# Designing an antibody Fv against a peptidase C39 domain

This site asks a binder to cover greasy and charged surfaces at once. Tryptophan, phenylalanine and leucine side chains lie among aspartates, which are costly to bury without a polar partner. The site belongs to a peptidase C39 domain-containing protein from unclassified Candidatus Peregrinibacteria, and the sequence may be only one domain of it. Nothing here was made or assayed: all structures and binding effects are computed.

Target: MDRLPVRSSAQTENWLCGPMGLKMVMQYLGKRSHERKIARLARATQEYGTTGEGLIFAAKQYGFHEAHIRDHSTIDDIRTFIHNRRMPVIVDYWSGDDGHYSVVTGIDDEDDENIHFQDPALGHECSWPINDFLRNWFDFETPYLVNKEDIILQRMIVLQNHITQTRTDIQKTLS

Starting Fv: VH: QVQLQESGPGLVAPSQSLSITCTVSGFSLTRYLVNWVRQPPGKGLEWLGMIIGLDLTYYNSALKSRLSISKDNSKSQVFLKMNSLHTDDTARYYCARGGPFGMGYWGQGTTLTVSS VL: DIVLTQSPASLSASVGETVTITCRASGNVYYYVAWYQQKQGKSPQLLVYYALLLADGVPSRFSGSGSGTQYSLKINSLQPEDFGSYYCQHSMLPSRTFGGGTKLEIK

Folding the sequences together gives this model.
């Protein structure tokens, strides 16, 4: 499957994966933004990173009024956004010892194949087996590693339900 | 200032149980998780396990049947228990804080000797 | 569980040399690799996380590289303080393993 042409960018600090992920999706959608302004609007902090609610607030300040959180999402939900709507989504998942945000740019048709994303920590695109991603598709509400209600299960963050301009125009701008 | 300190019994006989406490300061156990790692004399590092949240635990599969990890957030303590000790369990036992940057903060470790 | 095969097990080198230590995983660990330095009698210290990123305060002569199942730690222009043991470690759930270690000795 072809991947959505999301331009890679590296986070400037190790706690800015949310703001950088949002910046990459906004750039794909033709909106200029700055990681530090997004971080301020989202109330990102060095200790706690960025909440999903903070990212949604920041996105809405840039005019993405449909921006929303989807918990309990499925792999097929990702396929709908990537394949049918040509819309990259941000996923919140477990990256070793903490949560992490990356931008999904592609997903293969079969569950024994790969999901593809831009990882702001690496500053380049990478791929996971879908089943490995699914096993790690969780996080916790910060600061609450206390209760099972704090578990964020299969969260994706969506800025916009549909493309408002042609895909060709966006690709030319990003290249 | 982030600190971790292990405390344990030092010397234990075979077949008995180990209990080691990791006392932490400078960070909250409600934000960061703690890993347990051991190192037998002259040998490499071996991961034992960790606890995430209240009760989500992960263990080294070879040792899983003998291990129990728990924590008390209000006391800033993480506990390692190991049953049915063998002389091969002689090692230095560490606790280490996990986070987005790997295990960046380690305790000094405490030595356990299992001997009759 | 994913097994990490670290090589070489020991290495002798002189101050000023460049050395490379490798870590091969039995399955894809997807950049969830860290590198640690341990000096004799001391606790391990983190050097590299996420396969590629230097921990705070680590000299730039250290670098991590790799992807998939193959990862490396490179030390340019060895200094006297760089001698000791080095470990790779993966953090791909549900477990973690360390490599067998590499003892770097002065020649």
């Amino acid at each position: 499957m072809d991947r959505l042409p999301v331009r890679s960018s590296a986070q400037t600090e190790n706690w800015l994966c949310g703001p950088m992920g949002l910046k990459m999706v906004m750039q794909y959608l033709g909106k200029r933004s700055h990681e530090r302004k997004i971080a301020r609007l989202a109330r990102a902090t060095q200790e706690y990173g960025t909440t999903g609610e903070g990212l949604i607030f920041a996105a809405k300040q840039y005019g993405f009024h449909e921006a929303h959180i989807r918990d309990h999402s499925t792999i097929d939900d990702i396929r709908t956004f990537i394949h049918n709507r040509r819309m990259p989504v941000i996923v919140d998942y477990w990256s070793g010892d903490d949560g992490h945000y990356s931008v999904v740019t592609g997903i293969d048709d079969e569950d024994d194949e790969n999901i593809h994303f831009q990882d702001p920590a690496l500053g380049h695109e990478c791929s996971w087996p879908i089943n490995d991603f699914l096993r790690n598709w969780f996080d916790f509400e910060t600061p609450y590693l206390v209760n099972k209600e704090d578990i964020i299960l299969q969260r994706m963050i969506v800025l916009q339900n549909h493309i408002t301009q042609t895909r060709t125009d966006i690709q030319k701008t990003l290249s | 200032q982030v600190q971790l300190q292990e405390s344990g019994p030092g010397l234990v006989a075979p077949s008995q149980s180990l209990s080691i406490t990791c006392t932490v300061s400078g960070f909250s156990l409600t934000r960061y998780l703690v890993n347990w790692v051991r190192q037998p004399p002259g040998k490499g590092l071996e991961w034992l396990g960790m606890i995430i949240g209240l009760d989500l635990t992960y263990y080294n599969s070879a040792l899983k049947s003998r291990l129990s990890i728990s924590k008390d957030n209000s006391k800033s303590q993480v506990f390692l228990k190991m049953n049915s000790l063998h002389t091969d369990d002689t090692a230095r036992y560490y606790c280490a804080r996990g986070g987005p940057f790997g295990m960046g903060y380690w305790g000094q470790g405490t030595t356990l000797t299992v001997s009759s | 569980d994913i097994v990490l095969t670290q090589s070489p097990a020991s290495l002798s080198a002189s101050v000023g040399e460049t050395v490379t230590i490798t870590c091969r995983a039995s399955g894809n660990v997807y950049y969830y690799v860290a590198w640690y330095q341990q000096k004799q009698g001391k606790s391990p210290q983190l050097l590299v996380y996420y396969a590629l990123l230097l921990a705070d305060g680590v000299p730039s002569r250290f670098s991590g590289s790799g992807s998939g199942t193959q990862y490396s730690l490179k030390i340019n222009s060895l200094q006297p303080e760089d001698f000791g043991s080095y470990y790779c470690q993966h953090s791909m759930l549900p477990s973690r393993t360390f490599g067998g270690g590499t003892k770097l000795e002065i020649k």

Numbering is sequential along each chain. Binder residues carry VH or VL, and all others are the target's. Each variant is built from, and compared with, the best design so far, called the reference.

At the start, the VH loops meet Glu47, Asp98, Trp94 and Phe140. The VL loops cover Leu122, Trp128 and Phe138 and make polar contacts with Asp97 and Asp119.

## 1. VL Y30F, S91L and L93Y

Together, VL Y30F, S91L and L93Y are predicted to be severely damaging. In the reference, VL Tyr30 in CDR-L1 rests on Trp128, while in CDR-L3, VL Ser91 grazes Gly96 and VL Leu93 lies against Trp94 and Phe138. The variant has no reliable binding pose, so its contacts are unknown. The larger CDR-L3 side chains may crowd the interface, but no single swap can be blamed.

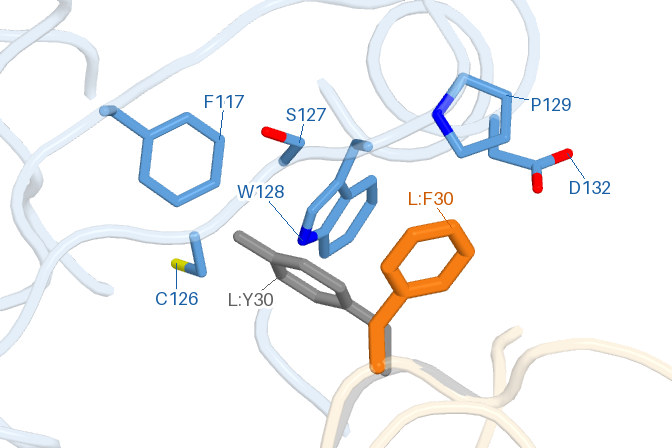
VL Y30F, overlaid on the reference pose near Trp128 and Asp132, with the old side chain gray, the new one orange and target residues blue. These views use one predicted model apiece and draw its polar contacts as dashes; the description keeps to bonds found in a majority of the models.

## 2. VL Y30K, Y50N and S91T

The combination of VL Y30K, Y50N and S91T underperforms badly in silico, and the model cannot place it with confidence. In the reference, VL Tyr50 in CDR-L2 hydrogen-bonds to Asp119 and covers Ala121 and Leu122. Asparagine probably lacks the reach and surface to do both. The swaps beside Trp128 and Gly96 may also contribute.

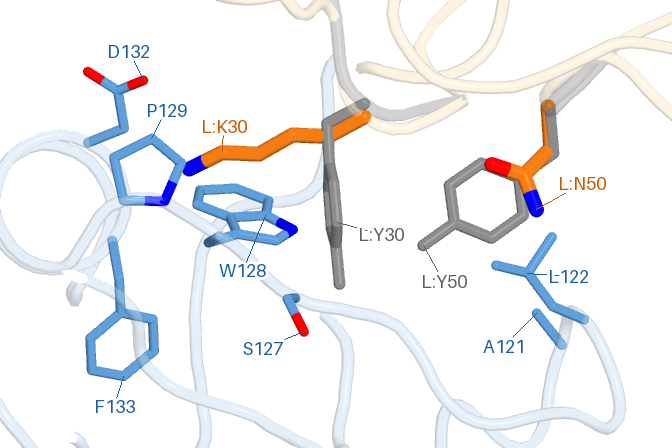
VL Y50N and Y30K, overlaid on the reference pose, with Ala121, Leu122, Trp128 and Asp132.

## 3. VL N28R and Y30N

Pairing VL N28R with Y30N in CDR-L1 is predicted to boost binding. VL Asn28 has no stable contact, whereas the longer arginine reaches Pro129. VL Asn30 keeps the tyrosine's contact with Trp128 and adds a hydrogen bond to Asp132, so a compact amide appears to suit this boundary between ring and carboxylate. VL Tyr31 also gains contact with Cys126. Both swaps carry forward into the new reference.

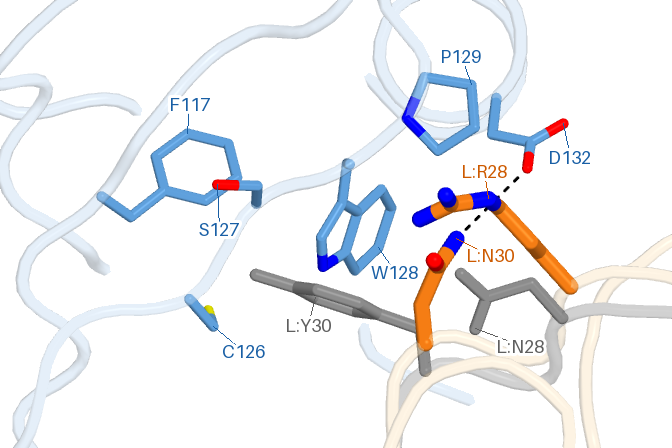
VL Y30N and N28R with Trp128, Pro129 and Asp132.

## 4. VH L33D and G53N, VL Y32A

VH L33D and G53N, joined by VL Y32A, are predicted to diminish binding sharply. No dependable pose emerges. In the reference, VH Leu33 in CDR-H1 sits against Trp94 and Asp97, where an aspartate would plausibly face repulsion. VL Tyr32 covers Ser95 and Trp128 and bonds to the Trp94 backbone, which alanine is unlikely to match. VH Gly53 only brushes Leu145 and Val146, and there may be little room to enlarge it.

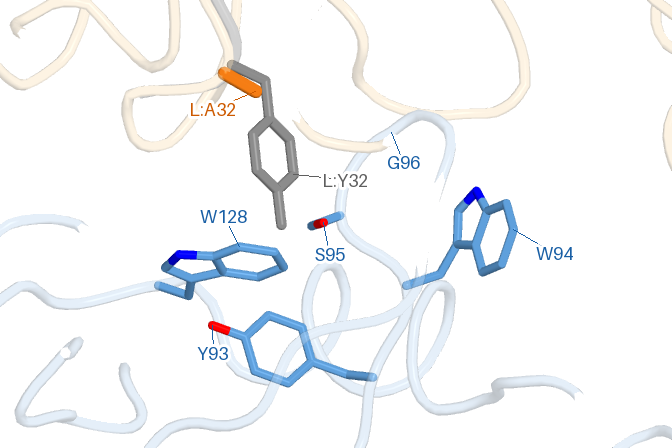
VL Y32A, overlaid on the reference pose, with Trp94, Ser95 and Trp128.

## 5. VL Y32M, L52W and L93N

With VL Y32M, L52W and L93N, the design underperforms by a wide margin in silico, and its placement is uncertain. Methionine removes the hydroxyl of VL Tyr32 near Trp94, and tryptophan adds bulk where VL Leu52 meets Leu122. Asparagine replaces the nonpolar surface that VL Leu93 offers Trp94 and Phe138. That last change looks chemically unfavorable, though its effect is not isolated.

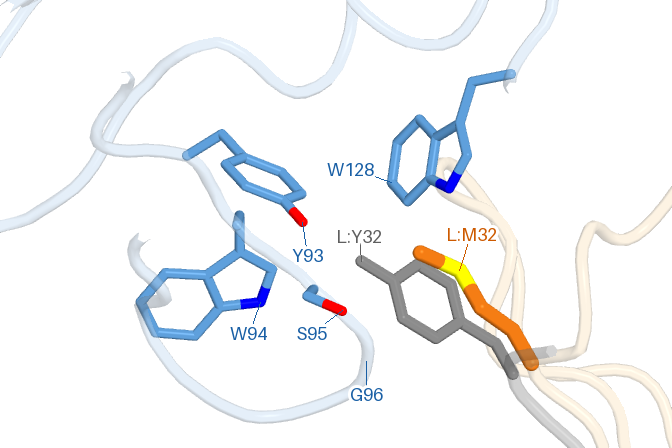
VL Y32M with Trp94, Ser95 and Trp128.

## 6. VH L56I, VL Y31S

VH L56I with VL Y31S is predicted to be highly damaging, leaving no trustworthy pose. In the reference, VH Leu56 in CDR-H2 makes only glancing contact with Phe140, while VL Tyr31 spans Leu122, His124 and Cys126. Serine is too small to cover that patch, so it is the likelier cause.

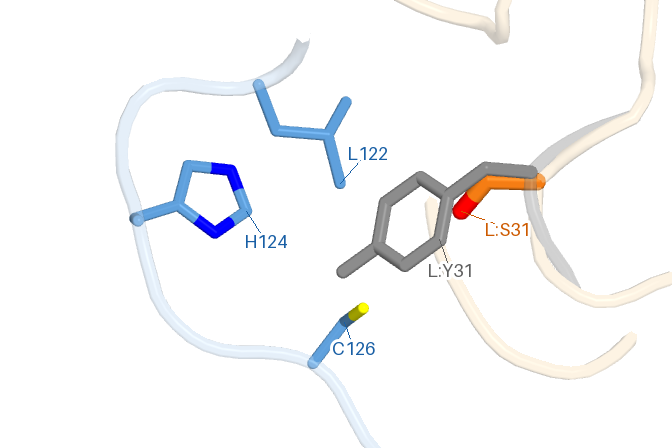
VL Y31S, overlaid on the reference pose, with Leu122, His124 and Cys126.

## 7. VH P100R, VL Y31F and L52K

The variant carrying VH P100R with VL Y31F and L52K outperforms the reference in silico. In CDR-H3, VH Pro100 only skims Asp98, whereas arginine forms a salt bridge with it. VL Phe31 retains the contacts with Leu122, His124 and Cys126, suggesting that the ring matters more than the hydroxyl.

VL Lys52 still lies along Leu122 and adds a hydrogen bond to His124, using both its hydrocarbon stem and its polar tip. Nearby, VL Tyr32 gains a hydrogen bond to Ser95. The new polar contacts plausibly explain the gain, and all three swaps enter the reference.

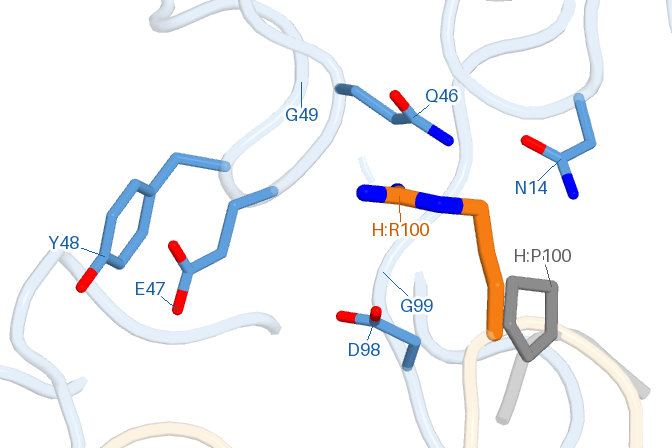
VH P100R with Asn14, Glu47 and Asp98.

## 8. VH Y32W and L54V

VH Y32W and L54V are predicted to be tolerated, with no clear gain. VH residue 32 stays at the fringe of the interface near Glu47 with either ring. In CDR-H2, VH Val54 keeps the leucine's contact with Val146 but loses Asn147. VH Arg100 gains contact with Asn14 and a bond to the Gln46 backbone, while VH Asn35 loses its bond to Asp97. These shifts may offset each other, and the reference stands.

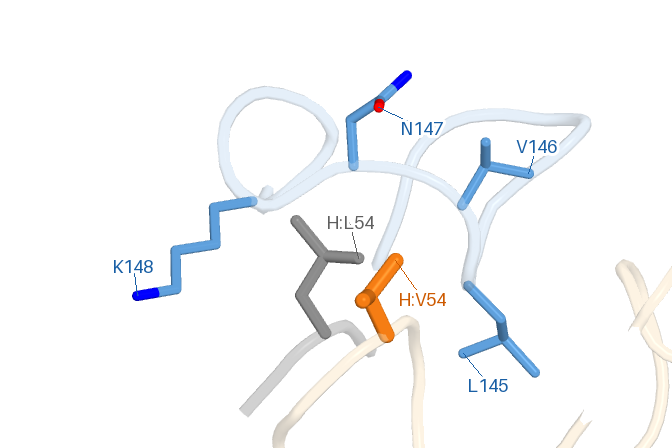
VH L54V with Val146 and Asn147.

## 9. VL Y32L and S91R

Combining VL Y32L and S91R is predicted to be advantageous. VL Leu32 gives up the hydrogen bond to Ser95 but still contacts Ser95 and Trp128, so an aromatic ring is not required here. Where VL Ser91 only grazes Gly96, arginine lies against it and forms a salt bridge with Asp97. VH Leu54 loses contact with Asn147.

Unlike the leucine and threonine tried earlier at VL 91, arginine can answer the nearby negative charge. That is a reasonable explanation, although neither swap is tested alone. The pair becomes part of the reference.

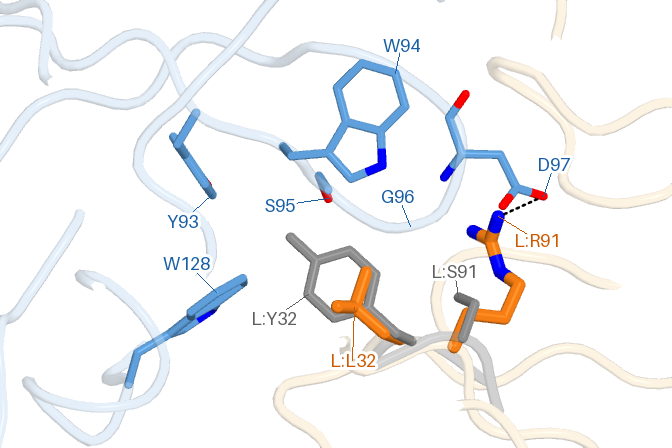
VL Y32L and S91R with Ser95, Gly96, Asp97 and Trp128.

## 10. VH G99P, VL R96K

VH G99P plus VL R96K leaves predicted binding about level. VL Lys96 in CDR-L3 preserves the arginine's salt bridge with Asp97 and its bond to the Gly96 backbone, as suits a swap that keeps the charge. VH Pro99, like the glycine, scarcely meets the target. VH Phe101 gains Ser95 and His100, but VL Leu93 loses Asn136 and Phe138, and VL Arg91 loses Gly96. Neither swap is kept.

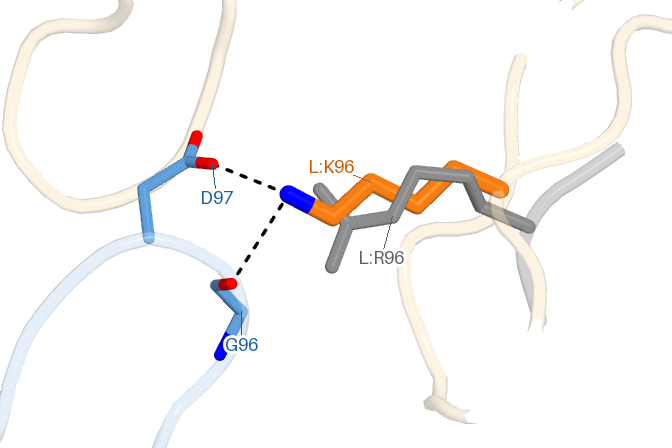
VL R96K with Gly96 and Asp97.

## 11. VH L54I, VL R96M

For VH L54I with VL R96M, the prediction is little change. VL Met96 rests on Gly96 but forfeits both the backbone hydrogen bond and the salt bridge with Asp97. VH Ile54 trades Val146 for a faint touch on Leu145, and VL Leu93 loses Asn136. The lost contacts would suggest a worse result, but VL Arg91 may supply enough positive charge for Asp97. The reference is unchanged.

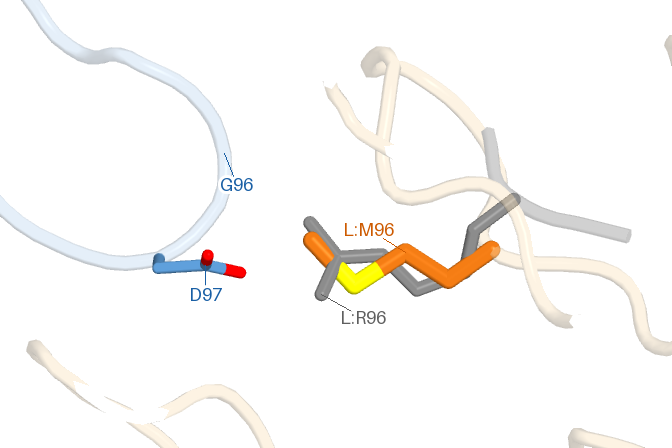
VL R96M with Gly96 and Asp97.

## 12. VL R28N and F31Y

VL R28N and F31Y, which restore starting residues, are predicted to be tolerated. VL Asn28 now contacts Pro129, though it lacks the bond that the reference arginine makes to the Ser127 backbone. VL Tyr31 covers the same patch as phenylalanine. VH Leu54 regains Asn147, and VH Lys71 bonds to the Leu145 backbone.

This suggests that the earlier gains owe more to VL Asn30 in variant 3, and to VH Arg100 or VL Lys52 in variant 7. The reference keeps VL Arg28 and Phe31.

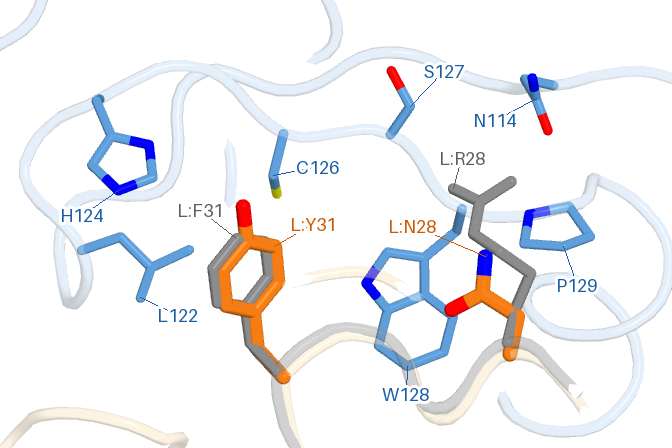
VL F31Y and R28N with Leu122, His124, Cys126, Ser127 and Pro129.

## 13. VH L33I and L54W, VL Y49R

A variant with VH L33I, VH L54W and VL Y49R roughly matches the reference in silico. VH Ile33 keeps the contact with Asp97 and adds Trp94. VH Trp54 leaves Val146 for Phe140, Asn147, Lys148 and Ile151. In the framework, VL residue 49 only brushes Asn14 before and after. VH Phe101 gains Ser95, His100 and Ala121. The contacts do not explain why this broader coverage brings no benefit, and the swaps are not retained.

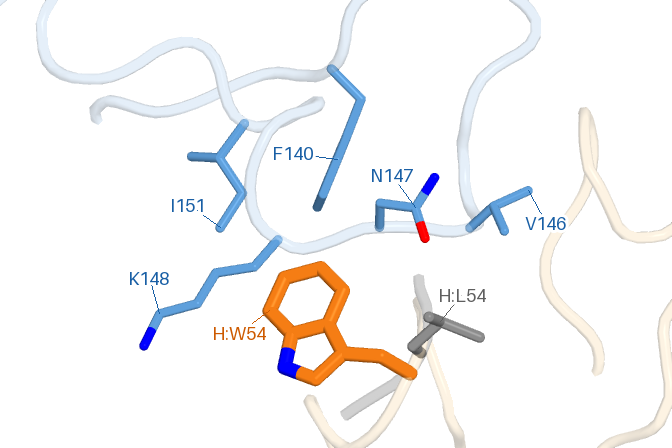
VH L54W with Phe140, Val146, Asn147, Lys148 and Ile151.

## 14. VH G102S, VL R28G and Y50P

Introducing VH G102S, VL R28G and VL Y50P is predicted to diminish binding greatly. VL Pro50 loses the hydrogen bond to Asp119 and all steady contact with it, Ala121 and Leu122. VL Gly28 no longer reaches Ser127 or Pro129, while VH Ser102, like the glycine, just grazes Asp97. VL Lys52 also loses its bond to His124, and VL Arg91 its contact with Gly96. Both variants that replace VL Tyr50 fare poorly, making its loss the leading suspect.

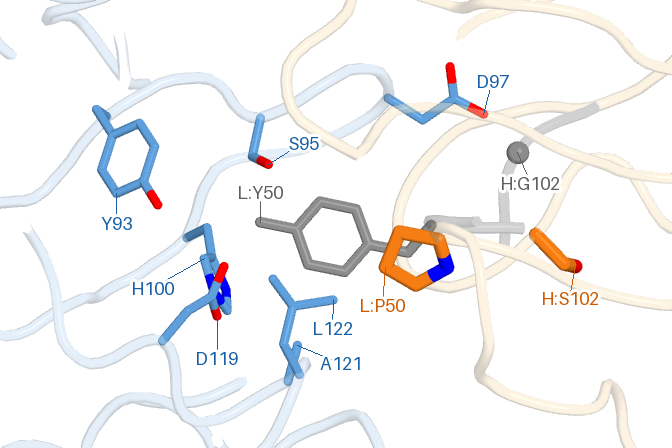
VL Y50P and VH G102S with Asp97, Asp119, Ala121 and Leu122.

## 15. VH Y32N and R100I

VH Y32N together with R100I underperforms heavily in silico. VH Asn32 loses the tyrosine's light contact with Glu47. In the current reference model, VH Arg100 lies against Asn14 and Trp15, whereas isoleucine only skims Asn14 and Asp98. Losing reach and positive charge near this acidic surface may be the cause, though the ring at VH 32 could also support its own loop. Both swaps are dropped.

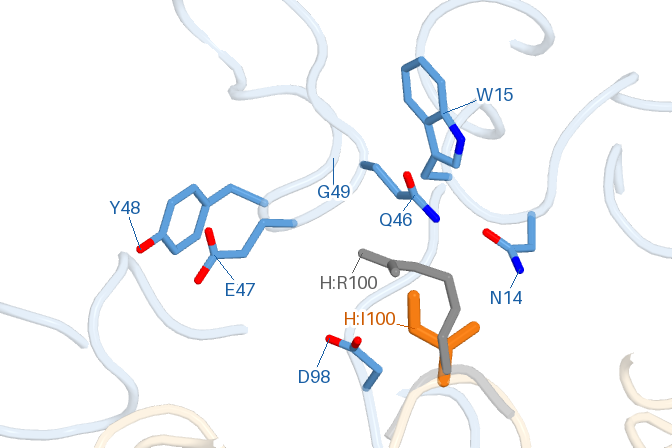
VH R100I with Asn14, Trp15 and Asp98.

## The final design

Variant 9 is the best overall. It carries VH P100R and VL N28R, Y30N, Y31F, Y32L, L52K and S91R. It far outperforms the starting Fv in silico, and its interface is predicted with confidence.

Final Fv: VH: QVQLQESGPGLVAPSQSLSITCTVSGFSLTRYLVNWVRQPPGKGLEWLGMIIGLDLTYYNSALKSRLSISKDNSKSQVFLKMNSLHTDDTARYYCARGGRFGMGYWGQGTTLTVSS VL: DIVLTQSPASLSASVGETVTITCRASGRVNFLVAWYQQKQGKSPQLLVYYAKLLADGVPSRFSGSGSGTQYSLKINSLQPEDFGSYYCQHRMLPSRTFGGGTKLEIK

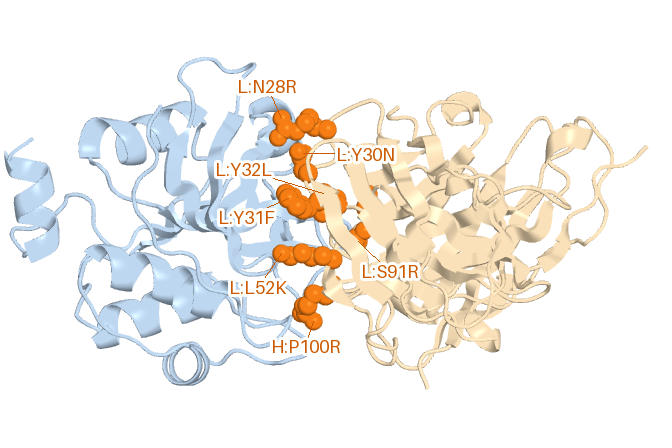
The whole final complex, with the target pale blue, the binder pale orange and side chains that differ from the start as orange spheres.

## What this target wants

The predictions favor positive charge facing Asp97 and Asp98. VL Arg91 and Arg96 pair with Asp97, and VH Arg31 pairs with Asp98, with VH Arg100 nearby on Asn14 and Trp15. With VL Arg91 present, VL 96 also accepts lysine or methionine.

Around Leu122, they favor tyrosine at VL 50 to bond with Asp119, either phenylalanine or tyrosine at VL 31, and lysine at VL 52 to reach His124. At Trp128, asparagine at VL 30 also serves Asp132, and leucine suffices at VL 32. Nonpolar side chains at VL 93 and VH 52 cover Trp94, Phe138 and Phe140. VH 54 accepts hydrophobic residues of various sizes without clear gain.

The predictions argue against shrinking VL 31, replacing VL Tyr50 or Leu93, putting an acid at VH 33, or exchanging VH Arg100 for isoleucine. Each warning comes from variants with several swaps, so it marks a likely risk whose individual cost is unknown.